Designing a minibinder against a putative pre-16S rRNA nuclease

The target is a putative pre-16S rRNA nuclease from the Parcubacteria group.

Target sequence: MKILGVDYGTKRIGLAITDADATMAFPHSVIKNDNKILENFSKVISDNDVKAIIIGESKNYKMEDNLIMEDIINLKKVLEKEFDLEVDLHPEVLTSAQAEFIQGKNDMIDASAASIILQSYLDSNKRDSNKKV

Starting binder: NRLEPFFEYNLEQMQEYKKEDPEKYEKMRKIFERIIRPFFDRYRRKYGASDEDEELYDEFVEKLKQ

Here is the predicted structure of the unmutated complex.
Amino acid sequence: MKILGVDYGTKRIGLAITDADATMAFPHSVIKNDNKILENFSKVISDNDVKAIIIGESKNYKMEDNLIMEDIINLKKVLEKEFDLEVDLHPEVLTSAQAEFIQGKNDMIDASAASIILQSYLDSNKRDSNKKV
Amino acid sequence: NRLEPFFEYNLEQMQEYKKEDPEKYEKMRKIFERIIRPFFDRYRRKYGASDEDEELYDEFVEKLKQ
Repeated sequence: MKILGVDYGTKRIGLAITDADATMAFPHSVIKNDNKILENFSKVISDNDVKAIIIGESKNYKMEDNLIMEDIINLKKVLEKEFDLEVDLHPEVLTSAQAEFIQGKNDMIDASAASIILQSYLDSNKRDSNKKV
Repeated sequence: NRLEPFFEYNLEQMQEYKKEDPEKYEKMRKIFERIIRPFFDRYRRKYGASDEDEELYDEFVEKLKQ
């Protein structure tokens, strides 16, 4: 089963996809955050036989960005309804340098950020069976 | 090769970033290398890395420094 990782941005959305056994995440592409967003997700989901979606959850210790989180929550709901897929949020826990890198933003950096988020999720799932914390 | 289009596109984008904000480029380049290195280590572990794969990765890293 392949899992889609999502790094949400107001202008662009970074995408990453796992290999077939969901052990390694690969940067995939960047799509525009515009009125074709569901069409773009549909193509990626269909072309890759995606079975689950993970969206990075922004944590902003300096200031809460409620508009971004509202958009992320709305995207989760829309994707669950439109594609009948399990969609979960995963917190981005990054060093200050990594956070600055993500804020530096270019198109393929967005896809690489999505792969980091997705790989962090995959690594957490492997450890969930060994610890219930 | 699945890696070549990715490395080529990122190099182009990082070169554009360097033109637009050269002051921040060196910091961003170093951080990006720290992201791509663990990615490629995982690739090696799972799929093995051909001589072509290793050359593509090394070339990408070197070109980022230019």

All structures and binding effects here are computed predictions, not laboratory measurements.

Q: What does Y9->N + M14->F + I31->V + F39->Y do to the starting binder? Its Y9 and M14 graze target M108 and I109, respectively; I31 meets target A97 and F101, and F39 target M24 and F26.

A: The variant is predicted to be neutral, so the start remains the baseline. N9 contacts target M108, F14 target F101, and V31 target A97 and Q98. Y39 leaves target F26 but hydrogen-bonds to the target's A25 backbone. Gains and losses may cancel.

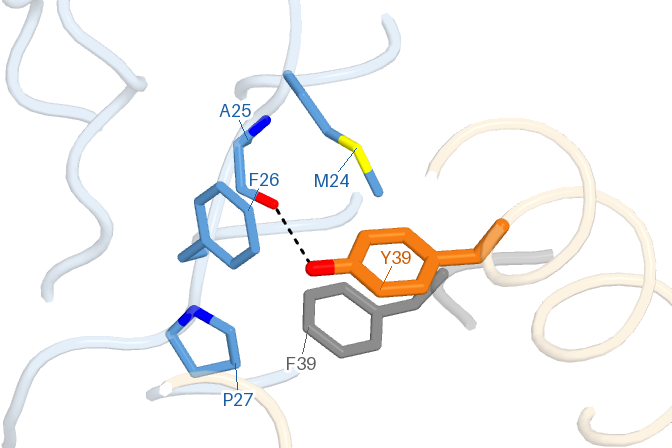
F39->Y beside target M24, A25, F26 and P27, with the old side chain gray, the new orange and target residues blue. In every panel, a dashed line is a polar contact in that particular model; the text counts only contacts that most of the models share.

Q: How does E23->G fare, at a second-helix position without steady target contact?

A: No change in affinity is expected, and the baseline stays. Glycine makes no lasting contact either, which probably explains why.

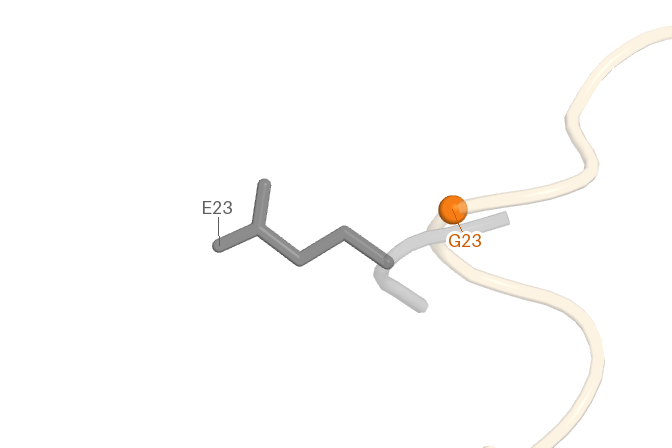
E23->G, with no target residue close enough to draw.

Q: What about K27->E + I35->V + R42->M? Binder K27 brushes target E100, I35 rests against target F101 and I116, and R42 contacts target M24 and Q119 while salt-bridging D123.

A: The predicted effect is negative, and the variant is dropped. It cannot be placed reliably. Methionine cannot keep the salt bridge and valine offers less nonpolar surface, but no swap is isolated.

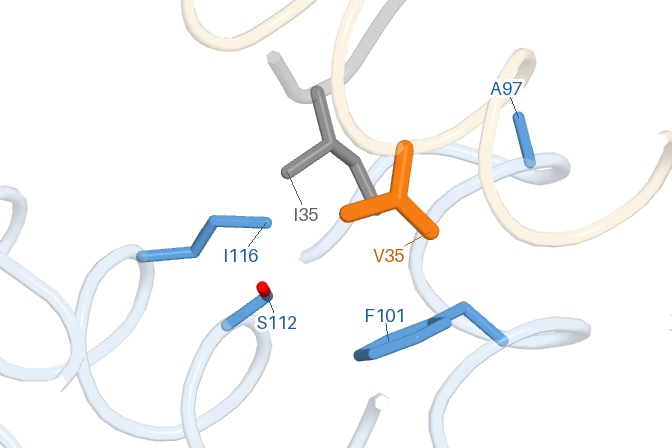
I35->V among target A97, F101, S112 and I116.

Q: What follows from P5->H + Y9->V + N10->L + Q13->E in the first helix? Binder P5 and Q13 lack steady contacts, while Y9 skims target M108 and N10 target I109 and S112.

A: This variant is expected to enhance affinity and becomes the baseline. H5 lightly meets target P27 and H28, V9 and L10 settle against target P27, and L10 also reaches target S112. E13 hydrogen-bonds to target A111 and S112, despite the like charge of nearby D110. Together, nonpolar packing and new hydrogen bonds probably anchor a previously loose helix.

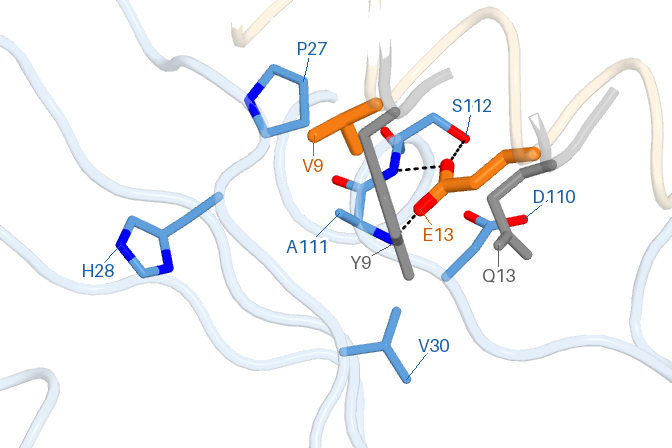
Q13->E and Y9->V overlaid near target P27, H28, V30 and D110 to S112.

Q: How does F6->M + F39->M + R42->L + Y47->K compare? Binder F6 covers target F26 and P27. The others surround target M24, with R42 also bonding to target D123 and Y47 to target D19.

A: It is predicted to be strongly deleterious and is discarded. No dependable arrangement emerges, perhaps because aromatic packing and polar links are disturbed together.

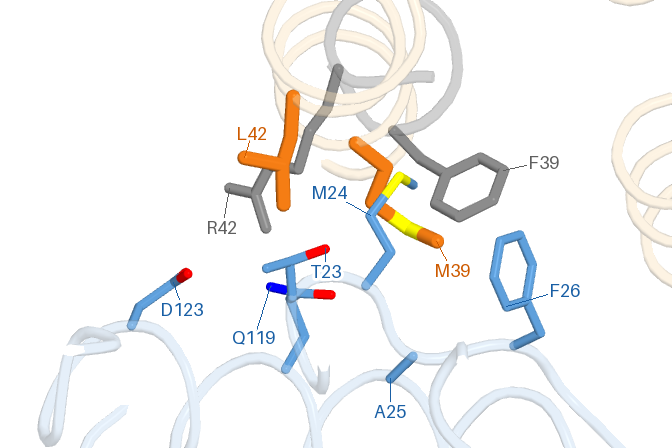
R42->L and F39->M near target M24, F26, Q119 and D123.

Q: What happens with M28->Y + I35->F + K46->Y? Binder M28 and I35 share target F101, while K46 forms salt bridges with target D19 and D21 and a hydrogen bond with T23.

A: These swaps are expected to reduce affinity and are left behind. Placement is uncertain. The rings might crowd target F101, and tyrosine lacks the charge that suits the aspartates.

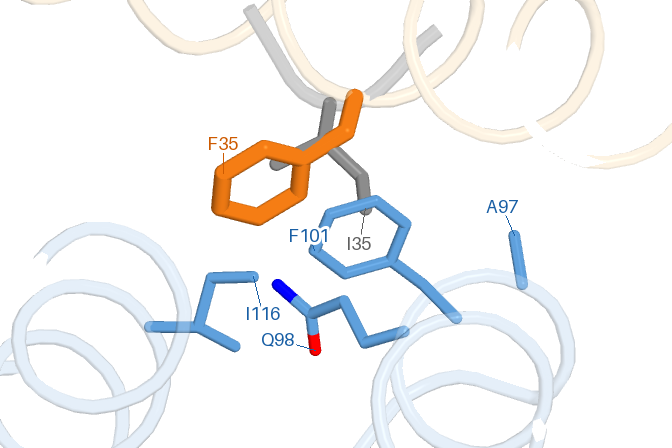
I35->F beside target A97, Q98, F101 and I116.

Q: And K24->P + F39->L + R42->M? Binder K24 has no steady partner, F39 lies against target M24 and F26, and R42 pairs with target D123.

A: The predicted effect is strongly negative, so the baseline holds. The new contacts are unclear. Proline may distort the helix, compounding the loss of a ring and a salt bridge.

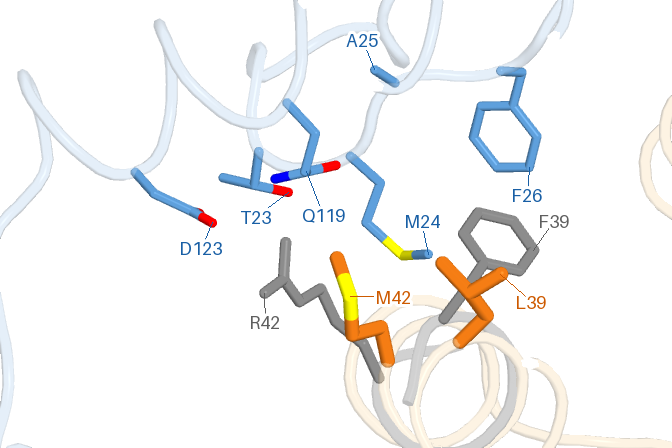
R42->M and F39->L overlaid near target M24, F26, Q119 and D123.

Q: What does F6->L do alone, where the binder's ring meets target F26 and P27?

A: It is predicted to be neutral and is not adopted. Leucine reaches the same residues, suggesting that a nonpolar side chain suffices without being aromatic.

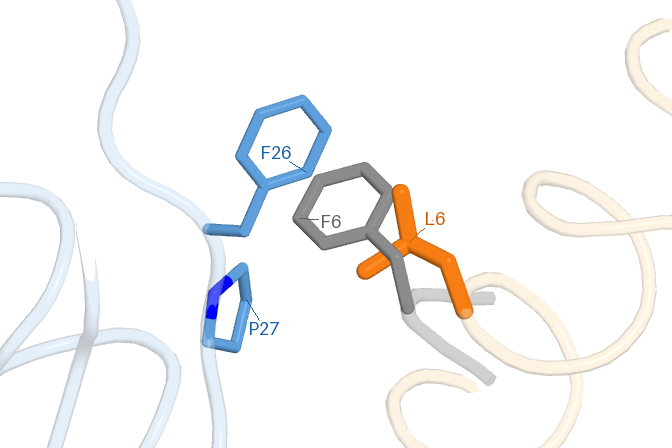
F6->L beside target F26 and P27.

Q: What comes of Y43->G, where the binder's tyrosine leans on target M24?

A: The swap is expected to reduce affinity greatly and is rejected. The binder no longer has a well-defined position. Glycine removes the ring and favors helices poorly, and either could contribute.

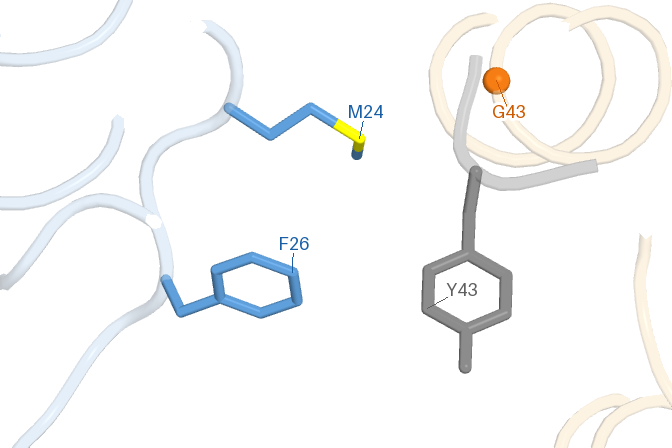
Y43->G overlaid beside target M24 and F26.

Q: How does E13->Q + R34->K + F39->N fare? Binder E13 hydrogen-bonds to target A111 and S112, R34 grazes target A97, and F39 covers target M24 and F26.

A: Predicted to be strongly deleterious, it is set aside without a trustworthy structure. Small, polar asparagine seems poorly suited to that nonpolar patch, though the other swaps may matter too.

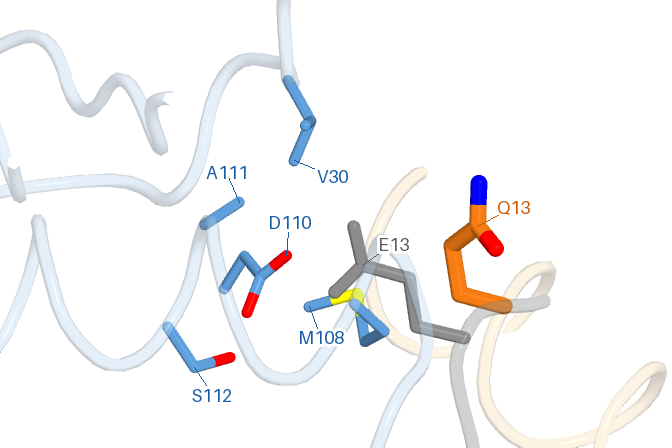
E13->Q near target V30, M108, D110, A111 and S112.

Q: What about F6->E + F39->W + R42->I? Both binder phenylalanines contact target F26, and R42 bridges to target D123.

A: The predicted effect is strongly negative, and the baseline is unchanged. The geometry is unresolved, but a charge on a nonpolar surface, an oversized ring and the missing salt bridge are all plausible causes.

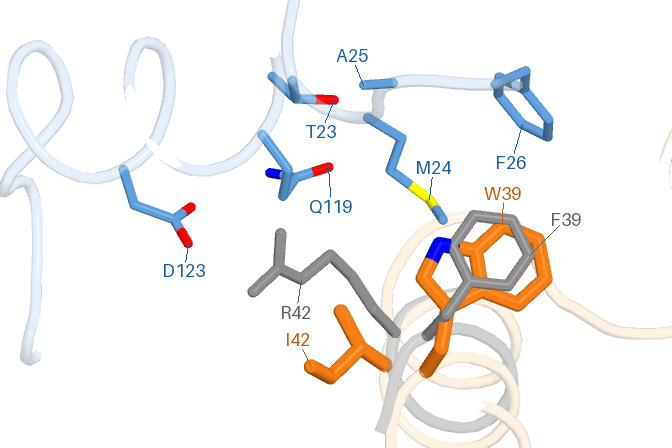
F39->W and R42->I overlaid near target M24, F26, Q119 and D123.

Q: What does Y47->F change? The binder's tyrosine touches target M24 and hydrogen-bonds to target D19.

A: It is expected to reduce affinity, so tyrosine stays. The ring still meets target M24, but the hydrogen bond disappears, as does binder K46's salt bridge to target D19. The hydroxyl probably helps organize this polar cluster.

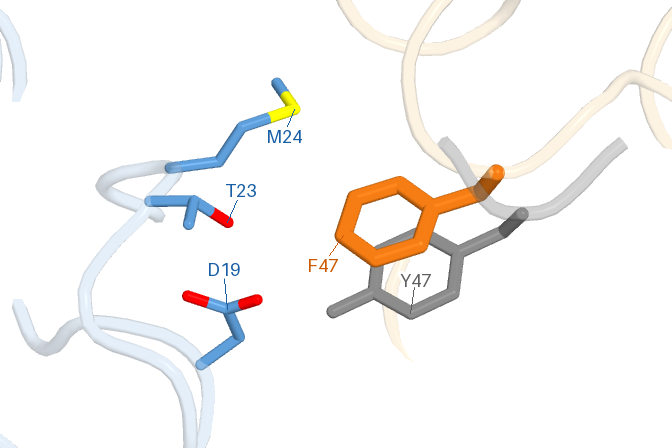
Y47->F beside target D19, T23 and M24.

Q: What happens with F32->Q, where the binder's ring rests on target F101?

A: The swap is predicted to be beneficial and joins the baseline. Q32 hydrogen-bonds to target S112, and the binder shifts, bringing its L10 and M14 against target I109 as L10 leaves S112. An amide can partner serine's hydroxyl, which may favor this new seating.

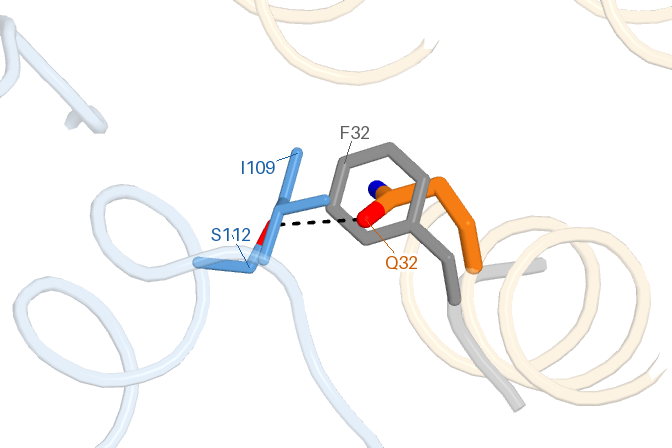
F32->Q overlaid near target I109 and S112.

Q: How does R2->M + F6->M + K27->R compare? Binder R2 contacts target F26, F6 meets target P27, and K27 now pairs with target D107.

A: The predicted effect is positive, and all three carry forward. M2 spreads across target I17, D19 and F26, M6 retains target P27, and R27 adds packing to its salt bridge. Binder H5 also bonds to the target's H28 backbone, while E13 loses some backbone bonds. Broader packing may explain the shared gain.

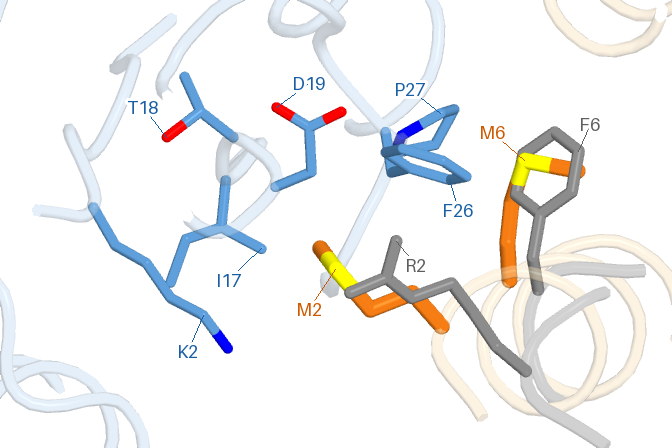
R2->M and F6->M near target I17, D19, F26 and P27.

Q: And H5->N + K24->G + R27->K + I31->V? Binder H5 and K24 bond to the target backbone at H28 and N106, respectively. R27 and I31 contact target D107, and I31 also G104.

A: This combination is expected to reduce affinity and is not kept. V31 meets target F101, but N5, G24 and K27 make no steady contacts. Losing their polar links is the likely cost.

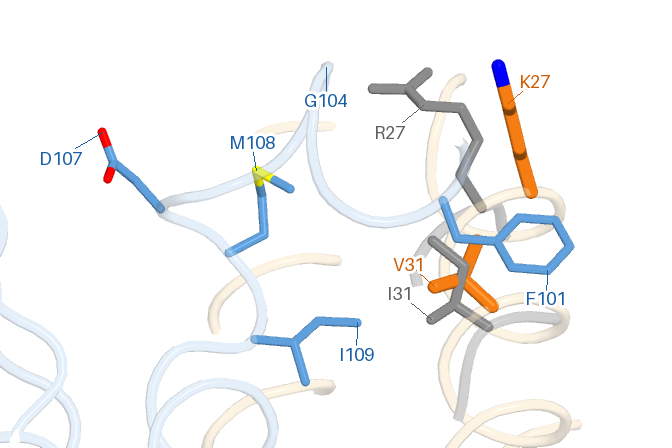
I31->V and R27->K near target F101, G104 and D107.

Q: What does Y17->F do, where the binder's tyrosine lies against target R12 and hydrogen-bonds to it?

A: It is expected to enhance affinity and enters the baseline. F17 has no steady target contact, so local contacts do not explain the gain. The benefit may be indirect: binder E13 regains backbone bonds to target D110 and A111, and I31 moves from target G104 to F101.

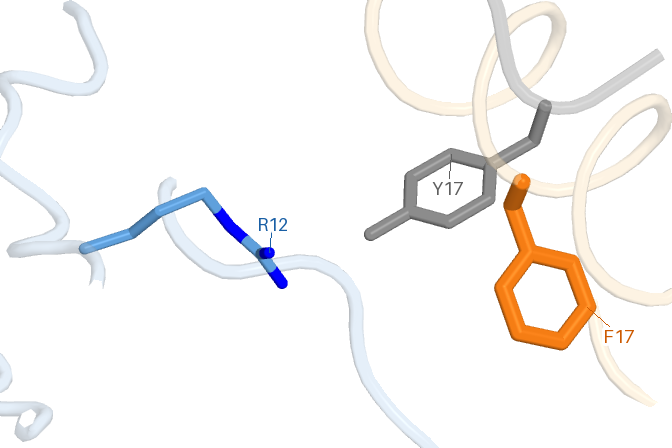
Y17->F beside target R12.

Q: What about K24->L, where the binder's lysine only skims target N106 and D107?

A: The predicted effect is strongly negative, so lysine remains. L24 grazes target G104, and binder F17 and E20 reach target M108. However, R27 loses its salt bridge to target D107 and L10 leaves target I109, suggesting that the cost lies in a wider rearrangement.

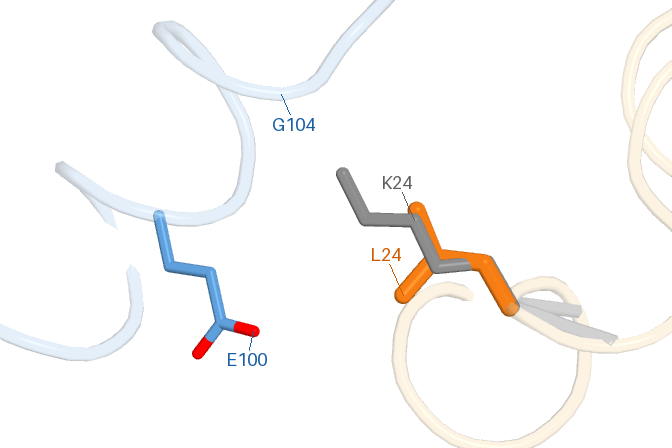
K24->L overlaid near target E100 and G104.

Q: How does R27->W fare, replacing the binder arginine paired with target D107?

A: It is predicted to be strongly deleterious and is dropped. Tryptophan lies against target E100 and G104, and binder L10 again leaves target I109. The new packing apparently cannot replace the charge pair.

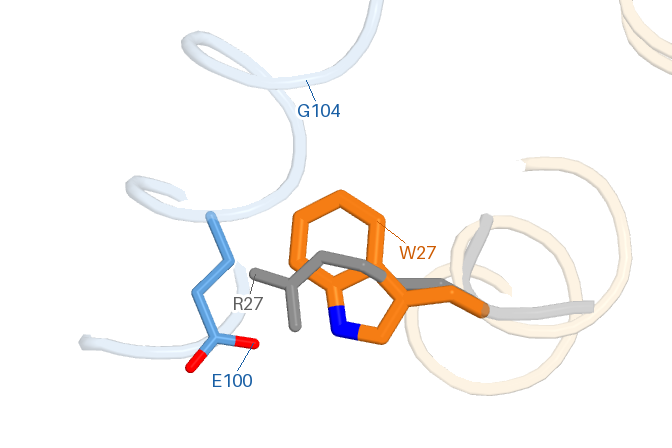
R27->W overlaid near target E100 and G104.

The best design is the baseline reached with Y17->F, predicted to bind far better than the start. It carries R2->M + P5->H + F6->M + Y9->V + N10->L + Q13->E + Y17->F + K27->R + F32->Q.

Final binder: NMLEHMFEVLLEEMQEFKKEDPEKYERMRKIQERIIRPFFDRYRRKYGASDEDEELYDEFVEKLKQ

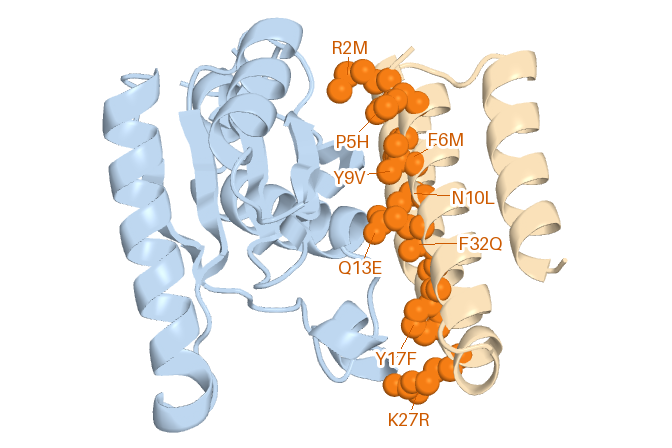
The final complex, with the target pale blue, the binder pale orange and side chains changed from the start as orange spheres.

The predictions favor aromatic side chains at binder positions 39 and 43 over target M24 and F26, bordered by partners for the target's aspartates: R42 for D123, K46 for D19 and D21, and Y47's hydroxyl for D19. Earlier in that helix, they favor K24, R27 against target D107, isoleucines at 31 and 35 against target F101, and polar Q32 toward target S112. In the first helix, they favor nonpolar residues at 2, 6, 9 and 10 along target F26 to H28, with H5 and E13 bonding to the target backbone and phenylalanine at 17.

Single swaps argue against glycine at binder position 43, phenylalanine at 47, leucine at 24 and tryptophan at 27. The predictions also disfavor uncharging R42 or taking position 39 beyond phenylalanine or tyrosine, although that evidence comes only from combined swaps.